Stepwise mutation of a nanobody against a Bacteroidota thioredoxin

The starting design was a nanobody modelled with all three binding loops, CDR1 to CDR3, against a thioredoxin from Bacteroidota.

Target sequence: MKKILFLLLTVFTVSTACSHTPKSSVEVAQAEGSKVIHLTEAEFLQKVYDYKKNPDEWVFAGDKPAIVDFYATWCGPCRQVAPILEELAKEYDGKIVIYKIDTDKEQGLAAAFGIRSIPTILFIPQQGKPQVAQGALPKEELKKAIDEFLLGGK

Starting nanobody: QVQLVESGGGLVQAGGSLRLSCTASGRTSGLATMAWFRQAPGKERDRVSAINLGSGRTWYHDSVKGRFTISRDNAKNTVYLQMNSLKPEDTAVYYCAASRTIMPEKESDYQYWGQGTQVTVSS

Co-folded model of the target and the binder:
């Protein structure tokens, strides 16, 4: 756990979901079966952390552990990690939520978090402070972080 | 794995200045914050100053505010602590620390530590 060290890669995808769940689309903004949710700054403040209201204290707004992928469309390494995050979002559906944020569109949010390279991946436990990873991690390393830091720290 | 190496400590008269440096090496991508801690004889190790490596936002303990300045050179993976108007109570071993945690505060939020550099301020 102390060696969650990271190299960065992500890419953007899209999709849509399930037959009779009435409003799951809010938490899963999908096209083509994607479970990774794209966020604007306004949605990040609401669903993750309102850093304007709580600038000096981490206050998580979510009800499940989360991953946030800071990316840009021109970023090759970002595109390599994106399918891995899509797989994990499906595999851990109901246990964690995976978000992505386009740093070119959400420049204020990226600046507020001091994003200086992409992809940057934020691991947000239900309790406690998030940890940052940079770089394209293989799926096994991402699963280890999910299992041990997000889900297993009990 | 990250290694931190401090330099710039030494003996100085009260009212003098010193500049500490800390260079990070190894897997430094993903470090979010670097900080200086100090431990005076018989006291616990306390955070003196911190800097967010991305945004440049800084934090200072009240006892050093206005006298110490933390800065960074990301190209060199180095942070500095400029210590002005030094007092005998600033005498301590100064440690560089680095963290991958968002908004780190307490010692346990920092995963990587230097060996420390002695600062001694004589009256």
């Amino acid at each position: 756990m102390k060696k969650i060290l990271f190299l960065l890669l992500t890419v953007f995808t899209v999709s849509t979901a399930c037959s009779h769940t009435p409003k799951s689309s809010v938490e899963v903004a999908q096209a083509e079966g994607s479970k990774v949710i794209h966020l604007t700054e306004a949605e990040f403040l609401q669903k993750v952390y309102d850093y304007k209201k709580n600038p000096d204290e981490w206050v998580f707004a979510g009800d499940k552990p989360a991953i946030v992928d800071f990316y840009a469309t021109w970023c090759g390494p970002c595109r390599q990690v994106a399918p891995i995050l899509e797989e994990l979002a499906k595999e851990y559906d109901g246990k964690i939520v995976i978000y992505k944020i386009d740093t070119d569109k959400e420049q204020g949010l990226a600046a507020a978090f001091g994003i200086r390279s992409i992809p940057t991946i934020l691991f947000i436990p239900q309790q406690g402070k998030p940890q940052v990873a940079q770089g394209a991690l293989p799926k096994e390393e991402l699963k280890k972080a999910i299992d041990e830091f997000l889900l297993g720290g009990k | 794995q990250v290694q931190l190496v401090e330099s710039g400590g030494g003996l100085v008269q009260a009212g003098g200045s010193l500049r500490l440096s800390c260079t990070a090496s190894g897997r430094t991508s993903g470090l979010a914050t670097m900080a200086w801690f100090r431990q005076a004889p018989g006291k616990e190790r306390d955070r003196v100053s911190a800097i967010n490596l991305g945004s440049g936002r800084t934090w200072y303990h009240d006892s050093v505010k206005g006298r110490f300045t933390i800065s960074r050179d990301n190209a060199k993976n180095t942070v500095y602590l400029q210590m002005n108007s030094l007092k005998p109570e600033d005498t301590a071993v100064y440690y560089c620390a680095a963290s991958r945690t968002i908004m780190p505060e307490k010692e346990s939020d920092y995963q990587y530590w230097g060996q420390g550099t002695q600062v001694t301020v004589s009256s």

CDR3 paired its backbone with target Pro130 and Val132, rested against target Tyr49 and Trp58, and formed a salt bridge to target Lys129. CDR1 hydrogen-bonded to target Arg116 and Gln134, while CDR2 reached target Asp56 and Arg116. Numbering runs sequentially along each chain and follows no antibody scheme.

All structures and effects on binding were computed from a model's assessment of the interface, not measured. Each step mutated the best nanobody so far, the incumbent, and was compared with it.

Step 1 changed leucine 31 to isoleucine and methionine 103 to tyrosine. Their backbones had bonded to target Arg116 and Lys129, respectively, and the methionine lay against target Tyr49, Glu57 and Trp58. The variant ranked far lower. It could not be placed reliably, leaving the cause unclear.

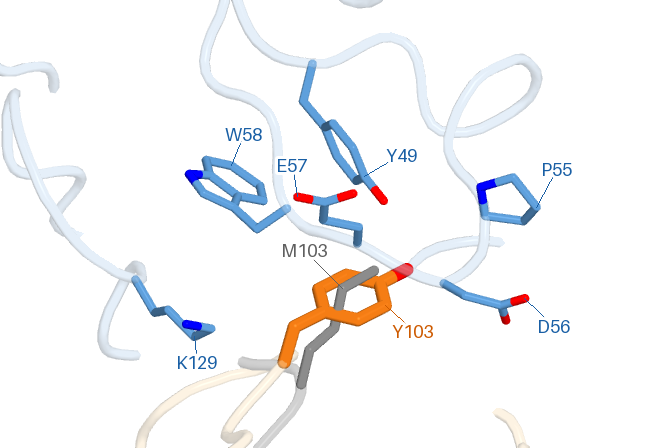
Methionine 103 to tyrosine beside target Tyr49, Trp58 and Lys129, with the old side chain gray, the new orange and target residues blue. Dashes in these pictures mark polar contacts in a single prediction; only those that persist from model to model count as bonds in the text.

Step 2 changed arginine 57, the salt-bridge partner of target Asp56, to tryptophan. This was expected to hurt binding severely. No dependable pose emerged, plausibly because a bulky neutral ring could not replace the charge pairing.

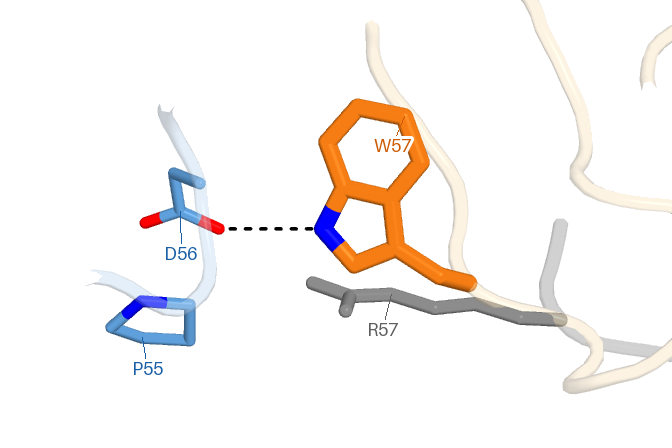
Arginine 57 to tryptophan beside target Pro55 and Asp56.

Step 3 changed aspartate 109, which paired with target Lys129, to glutamate. The design ranked higher and became the incumbent. Glutamate kept the salt bridge and also packed against the lysine, probably because its extra methylene gave the same charge more reach.

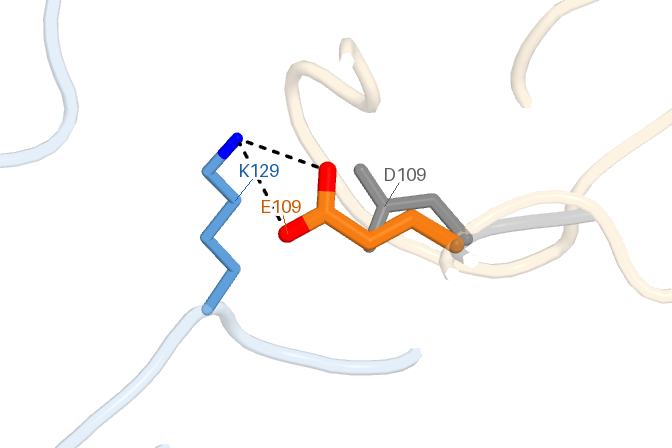
Aspartate 109 to glutamate beside target Lys129.

Step 4 changed methionine 103, then against target Tyr49, Asp56 and Glu57, to phenylalanine. It ranked lower. The ring met target Tyr49 and Trp58 but left the two acidic residues, suggesting that a rigid aromatic followed this surface less well than a flexible chain.

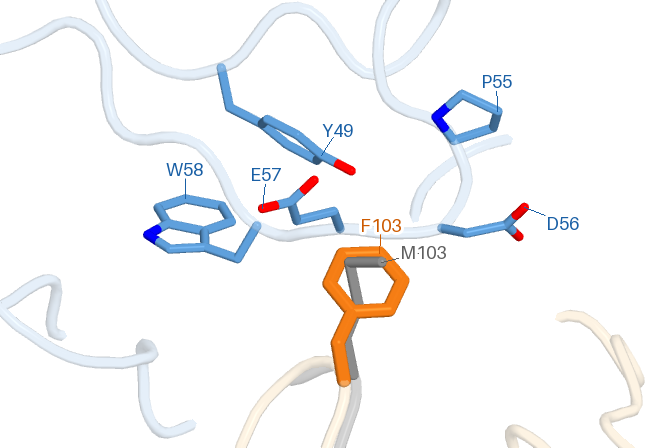
Methionine 103 to phenylalanine beside target Tyr49, Asp56, Glu57 and Trp58.

Step 5 changed serine 55 to asparagine and isoleucine 102 to valine. The serine had grazed target Ala111 and Gly114; the isoleucine had packed against target Leu122, Pro130 and Val132. The pair was expected to help and was kept. Asn55 bonded to the backbone of target Ala111 and rested on target Gly114, while Val102 retained packing and a backbone bond with target Pro130. Asparagine's longer reach may explain the gain, although neither mutation was tried alone.

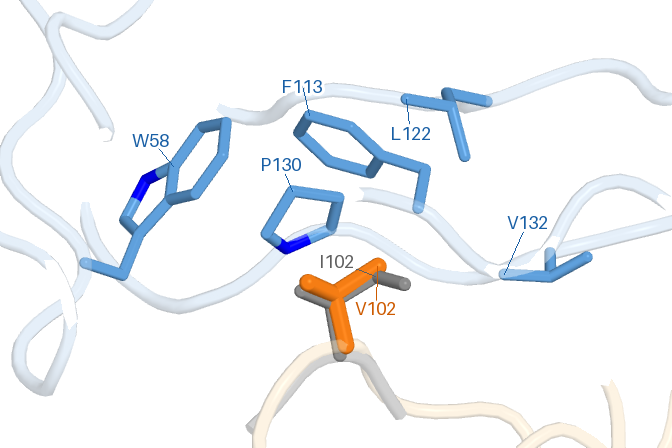
Isoleucine 102 to valine beside target Leu122, Pro130 and Val132.

Step 6 changed threonine 33 to serine, methionine 103 to leucine and glutamate 105 to threonine. Thr33 had no stable contact, Met103 lay against target Tyr49 and Asp56 through Trp58, and Glu105 brushed target Asp56 and Lys129. The ranking was essentially unchanged, so the incumbent stayed. Leu103 packed against target Glu57 and Trp58, and Thr105 hydrogen-bonded to target Lys129. Small gains and losses may have cancelled.

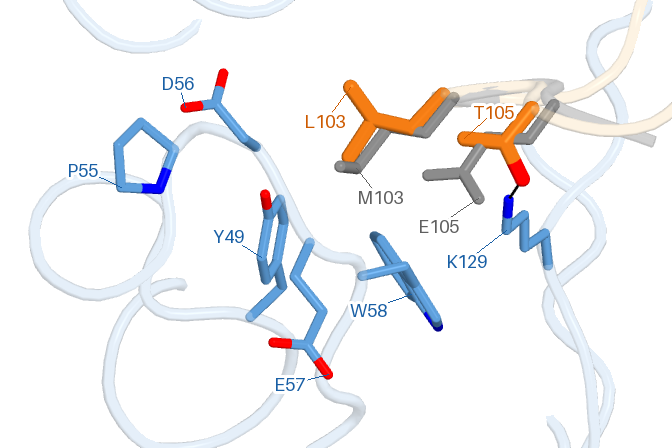
Methionine 103 to leucine and glutamate 105 to threonine near target Trp58 and Lys129, with the old binder overlaid on the new pose.

Step 7 changed alanine 32 to phenylalanine, valine 102 to proline and methionine 103 to asparagine. The alanine had skimmed target Val132, the valine bonded to target Pro130, and the methionine covered the target's Tyr49 and Trp58 patch. The combination ranked far lower, with no trustworthy pose. Proline lacks a backbone amide hydrogen and asparagine is polar, so either could have unsettled CDR3.

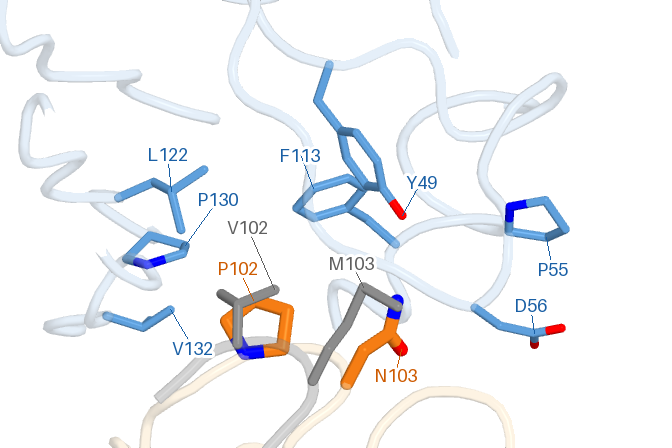
Methionine 103 to asparagine and valine 102 to proline near target Tyr49, Phe113 and Pro130.

Step 8 changed arginine 27 to serine, alanine 32 to tyrosine and methionine 103 to leucine. The arginine had no lasting contact; the other two sat as before step 7. Ranking higher, this design became the incumbent. Tyr32 packed against target Val132 and bonded to the backbone of target Phe113, while Leu103 met target Glu57 and Trp58. Tyrosine plausibly filled space that alanine left empty, though its contribution was not isolated.

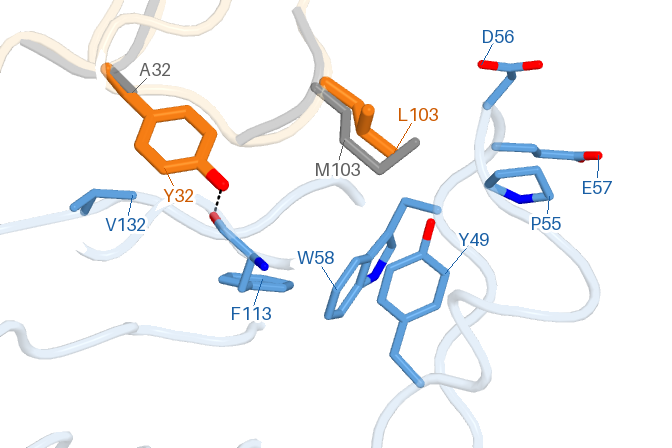
Methionine 103 to leucine and alanine 32 to tyrosine near target Trp58, Phe113 and Val132, with the old binder overlaid on the new pose.

Step 9 changed glycine 54, in light contact with target Gly114 and Arg116, to proline. The mutation was expected to hurt greatly. Proline packed against target Gly114, but binder Tyr32 and Asn55 lost their hydrogen bonds to the target backbone from Ala111 to Phe113. Its constrained ring probably reshaped CDR2.

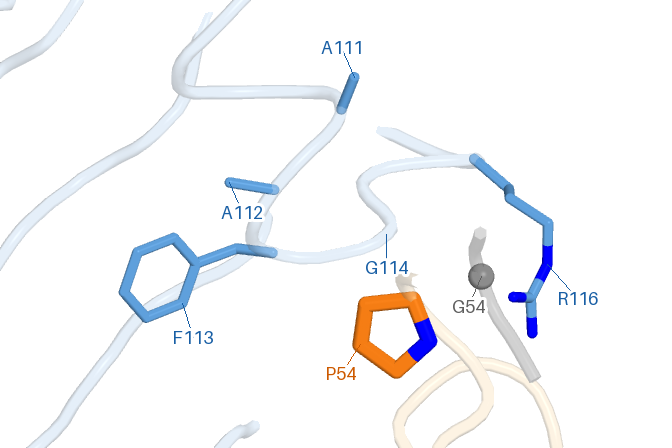
Glycine 54 to proline beside target Ala111 through Gly114.

Step 10 changed serine 29 to glycine, threonine 33 to serine and glutamate 105 to threonine. Ser29 had grazed target Gln134, Thr33 lacked a steady partner, and Glu105 skimmed target Asp56 and Lys129. The set ranked higher and was carried forward. Thr105 bonded to target Lys129 and Gly29 brushed target Arg116, Ser117 and Gln134, although binder Tyr32 lost its bond to target Phe113. The other two mutations had appeared without gain in step 6, so glycine's flexibility may have mattered, but the backgrounds differed.

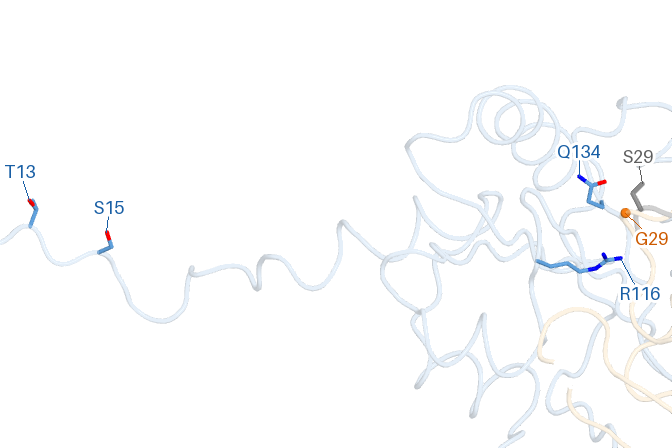
Serine 29 to glycine near target Arg116 and Gln134.

Step 11 changed valine 102 to phenylalanine, proline 104 to tryptophan and glutamine 111 to arginine. The valine had nestled among target Trp58, Phe113 and Pro130; the others only brushed target Lys129 and Gln131, respectively. The result ranked far lower and had no reliable placement. Two large rings may have crowded CDR3.

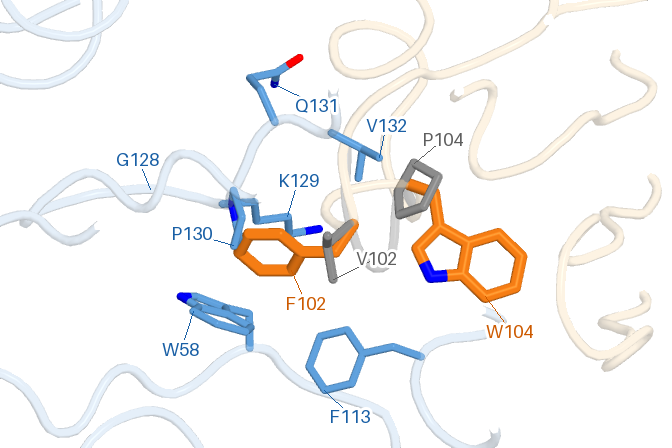
Valine 102 to phenylalanine and proline 104 to tryptophan near target Trp58, Phe113 and Lys129, with the variant overlaid on the earlier pose.

Step 12 changed asparagine 52 to serine, leucine 53 to tryptophan and glycine 54 to alanine. The leucine had leaned on target Arg116, and its neighbours lightly touched the stretch around target Gly114. Together they were expected to hurt badly. Ala54 met target Phe113, but Trp53 scarcely reached target Arg116, which also lost its bonds to binder Thr28 and Leu31. Added bulk may have displaced both loops.

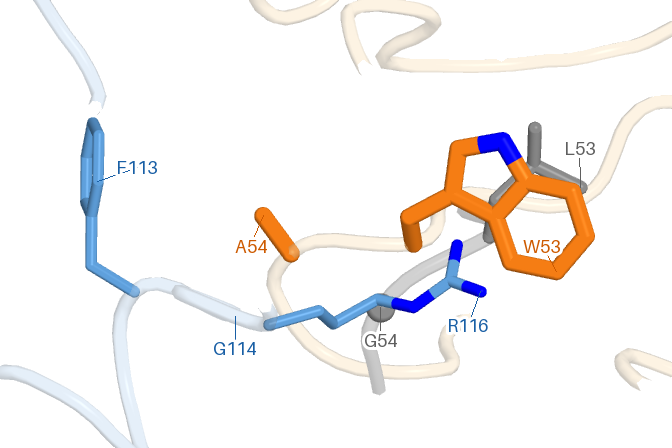
Glycine 54 to alanine and leucine 53 to tryptophan near target Phe113 and Arg116, with the old binder overlaid on the new pose.

Step 13 changed arginine 57 to tyrosine and proline 104 to arginine. Arg57 had held target Asp56 and the backbone of target Pro55, while the proline grazed target Lys129. This variant ranked far lower. Its pose was uncertain, but losing the salt bridge was a plausible cause, as in step 2.

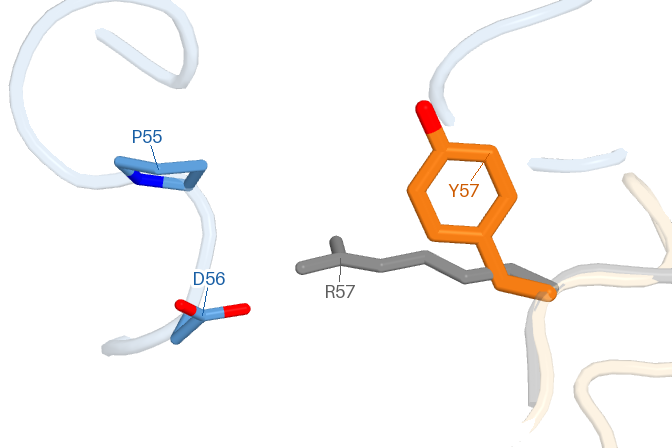
Arginine 57 to tyrosine beside target Pro55 and Asp56, with the variant overlaid on the earlier pose.

Step 14 changed arginine 57 to tyrosine, valine 102 to alanine and leucine 103 to tyrosine. The arginine had paired with target Asp56, and both aliphatic residues touched target Trp58. The design ranked far below the incumbent. Tyr57 offered target Asp56 only a hydrogen bond, Ala102 lost target Trp58 and Phe113, and Tyr103 met target Tyr49, Trp58 and Phe113. The aromatic contacts apparently could not offset the lost charge and packing.

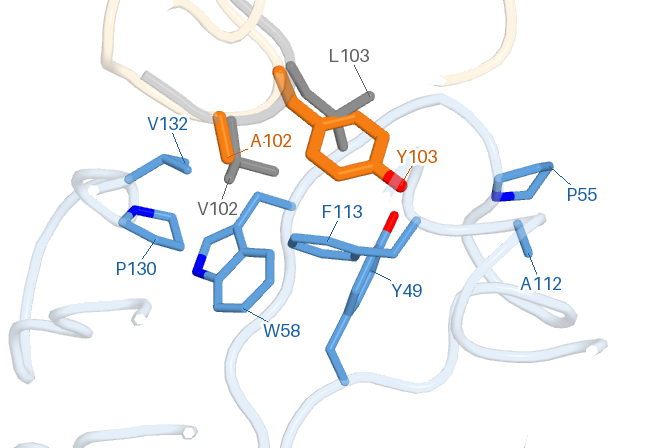
Leucine 103 to tyrosine and valine 102 to alanine near target Tyr49, Trp58, Phe113 and Pro130.

Step 15 changed glycine 29 to asparagine, tyrosine 32 to serine and arginine 57 to aspartate. The glycine had hovered near target Arg116 and Gln134, the tyrosine covered target Val132, and the arginine held target Asp56. These mutations were expected to hurt substantially. Asn29 and Ser32 made only faint contacts, Asp57 made no stable one, and target Arg116 lost binder Thr28 and Leu53. Repulsion from target Asp56 probably contributed.

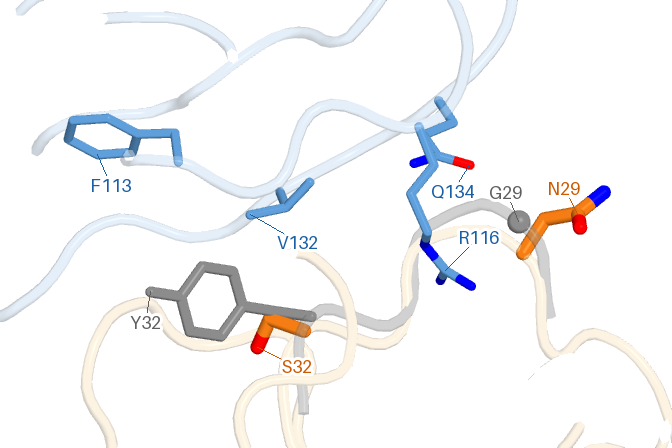
Glycine 29 to asparagine and tyrosine 32 to serine near target Arg116, Val132 and Gln134.

Step 16 changed threonine 28 to serine, glycine 30 to proline and tyrosine 32 to phenylalanine. The threonine's backbone had bonded to target Arg116, the glycine skimmed target Val132 and Gln134, and the tyrosine lay on target Val132. The variant ranked lower. Pro30 packed against target Gln134 and Phe32 against target Phe113 and Val132, but Ser28 lost the bond, perhaps because CDR1 had stiffened.

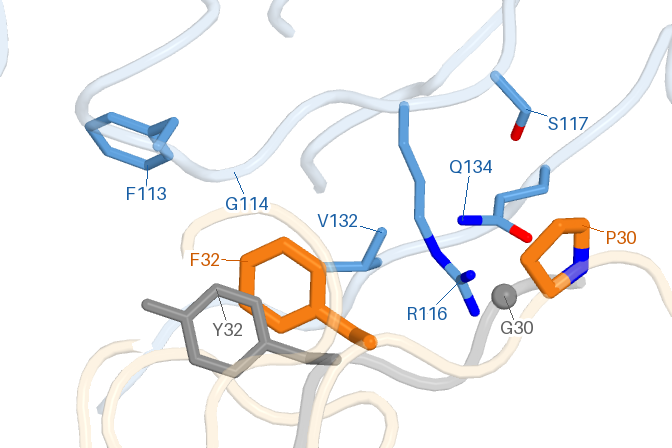
Tyrosine 32 to phenylalanine and glycine 30 to proline near target Phe113, Val132 and Gln134.

Step 17 changed tyrosine 32 to serine, asparagine 52 to glutamine and leucine 103 to isoleucine. The tyrosine had covered target Val132, the asparagine brushed target Phe113 and Gly114, and the leucine met target Tyr49, Glu57 and Trp58. The trio was expected to hurt. Ile103 shifted to target Asp56 and Glu57, Ser32 and Gln52 hardly engaged, and contacts with target Gly114 and Arg116 were lost elsewhere. Reduced hydrophobic packing was a likely cost.

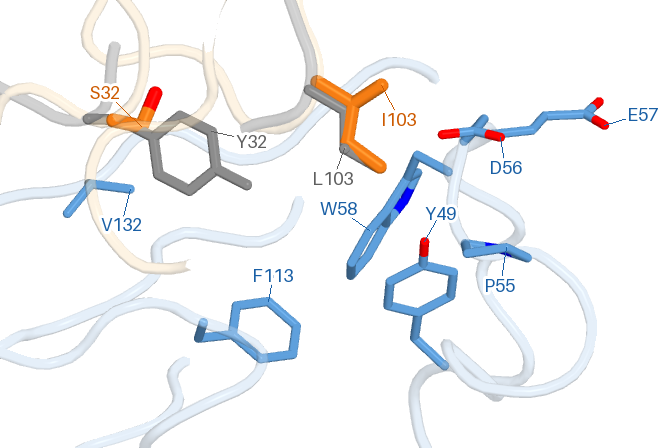
Leucine 103 to isoleucine and tyrosine 32 to serine near target Tyr49, Trp58 and Val132.

Step 18 changed leucine 31 to tyrosine, leucine 53 to glutamate and glycine 54 to glutamate. They had met target Arg116 through a backbone bond, packing and a glancing touch, respectively. The design ranked lower. Neither glutamate formed a salt bridge, both CDR1 bonds to target Arg116 disappeared, and binder Arg72 came near that like charge. Binder Asn55 also lost contacts, suggesting that the loops had shifted.

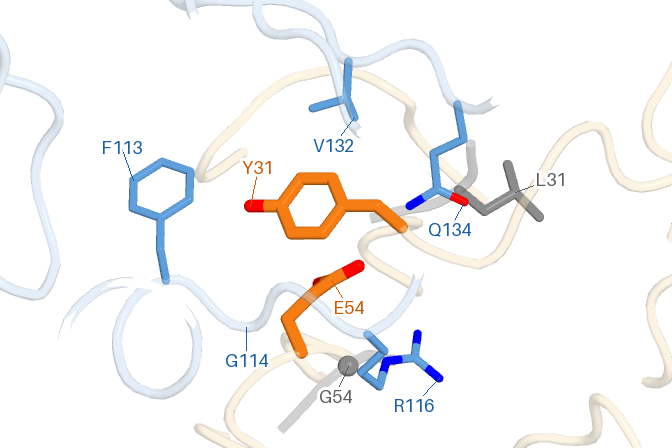
Glycine 54 to glutamate and leucine 31 to tyrosine near target Gly114, Arg116 and Gln134.

The best design came from step 10 and ranked far higher than the start. It carried Ser27, Gly29, Tyr32, Ser33, Asn55, Val102, Leu103, Thr105 and Glu109, and its interface was predicted with confidence.

Final nanobody: QVQLVESGGGLVQAGGSLRLSCTASGSTGGLYSMAWFRQAPGKERDRVSAINLGNGRTWYHDSVKGRFTISRDNAKNTVYLQMNSLKPEDTAVYYCAASRTVLPTKESEYQYWGQGTQVTVSS

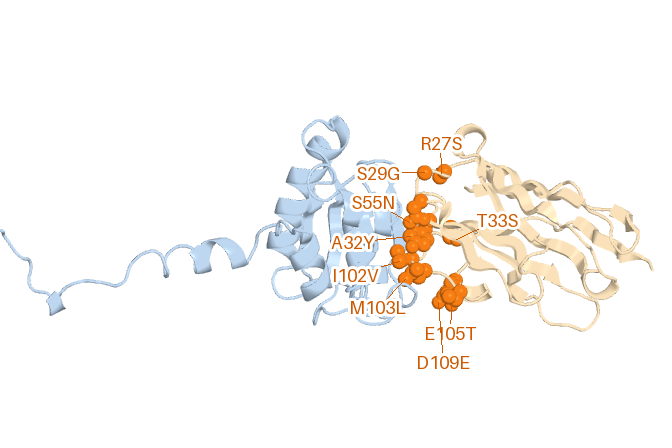
The final complex, with the target pale blue, the binder pale orange and side chains differing from the start as orange spheres.

Overall, the predictions favored a CDR3 whose backbone at positions 100 and 102 paired with target Val132 and Pro130, with compact valine at 102 and leucine or methionine at 103 against target Trp58. They favored arginine at 57 facing target Asp56 and glutamate at 109 facing target Lys129, both supported by single mutations. On evidence from combined mutations, they also favored tyrosine at 32 over target Val132, asparagine at 55 against the backbone of target Ala111 and Ala112, and keeping binder Leu53 and the CDR1 backbone on target Arg116. They disfavored losing the positive charge at 57, aromatic rings at 103 and proline at 54 and, less certainly, extra bulk at 53, 54 or 102.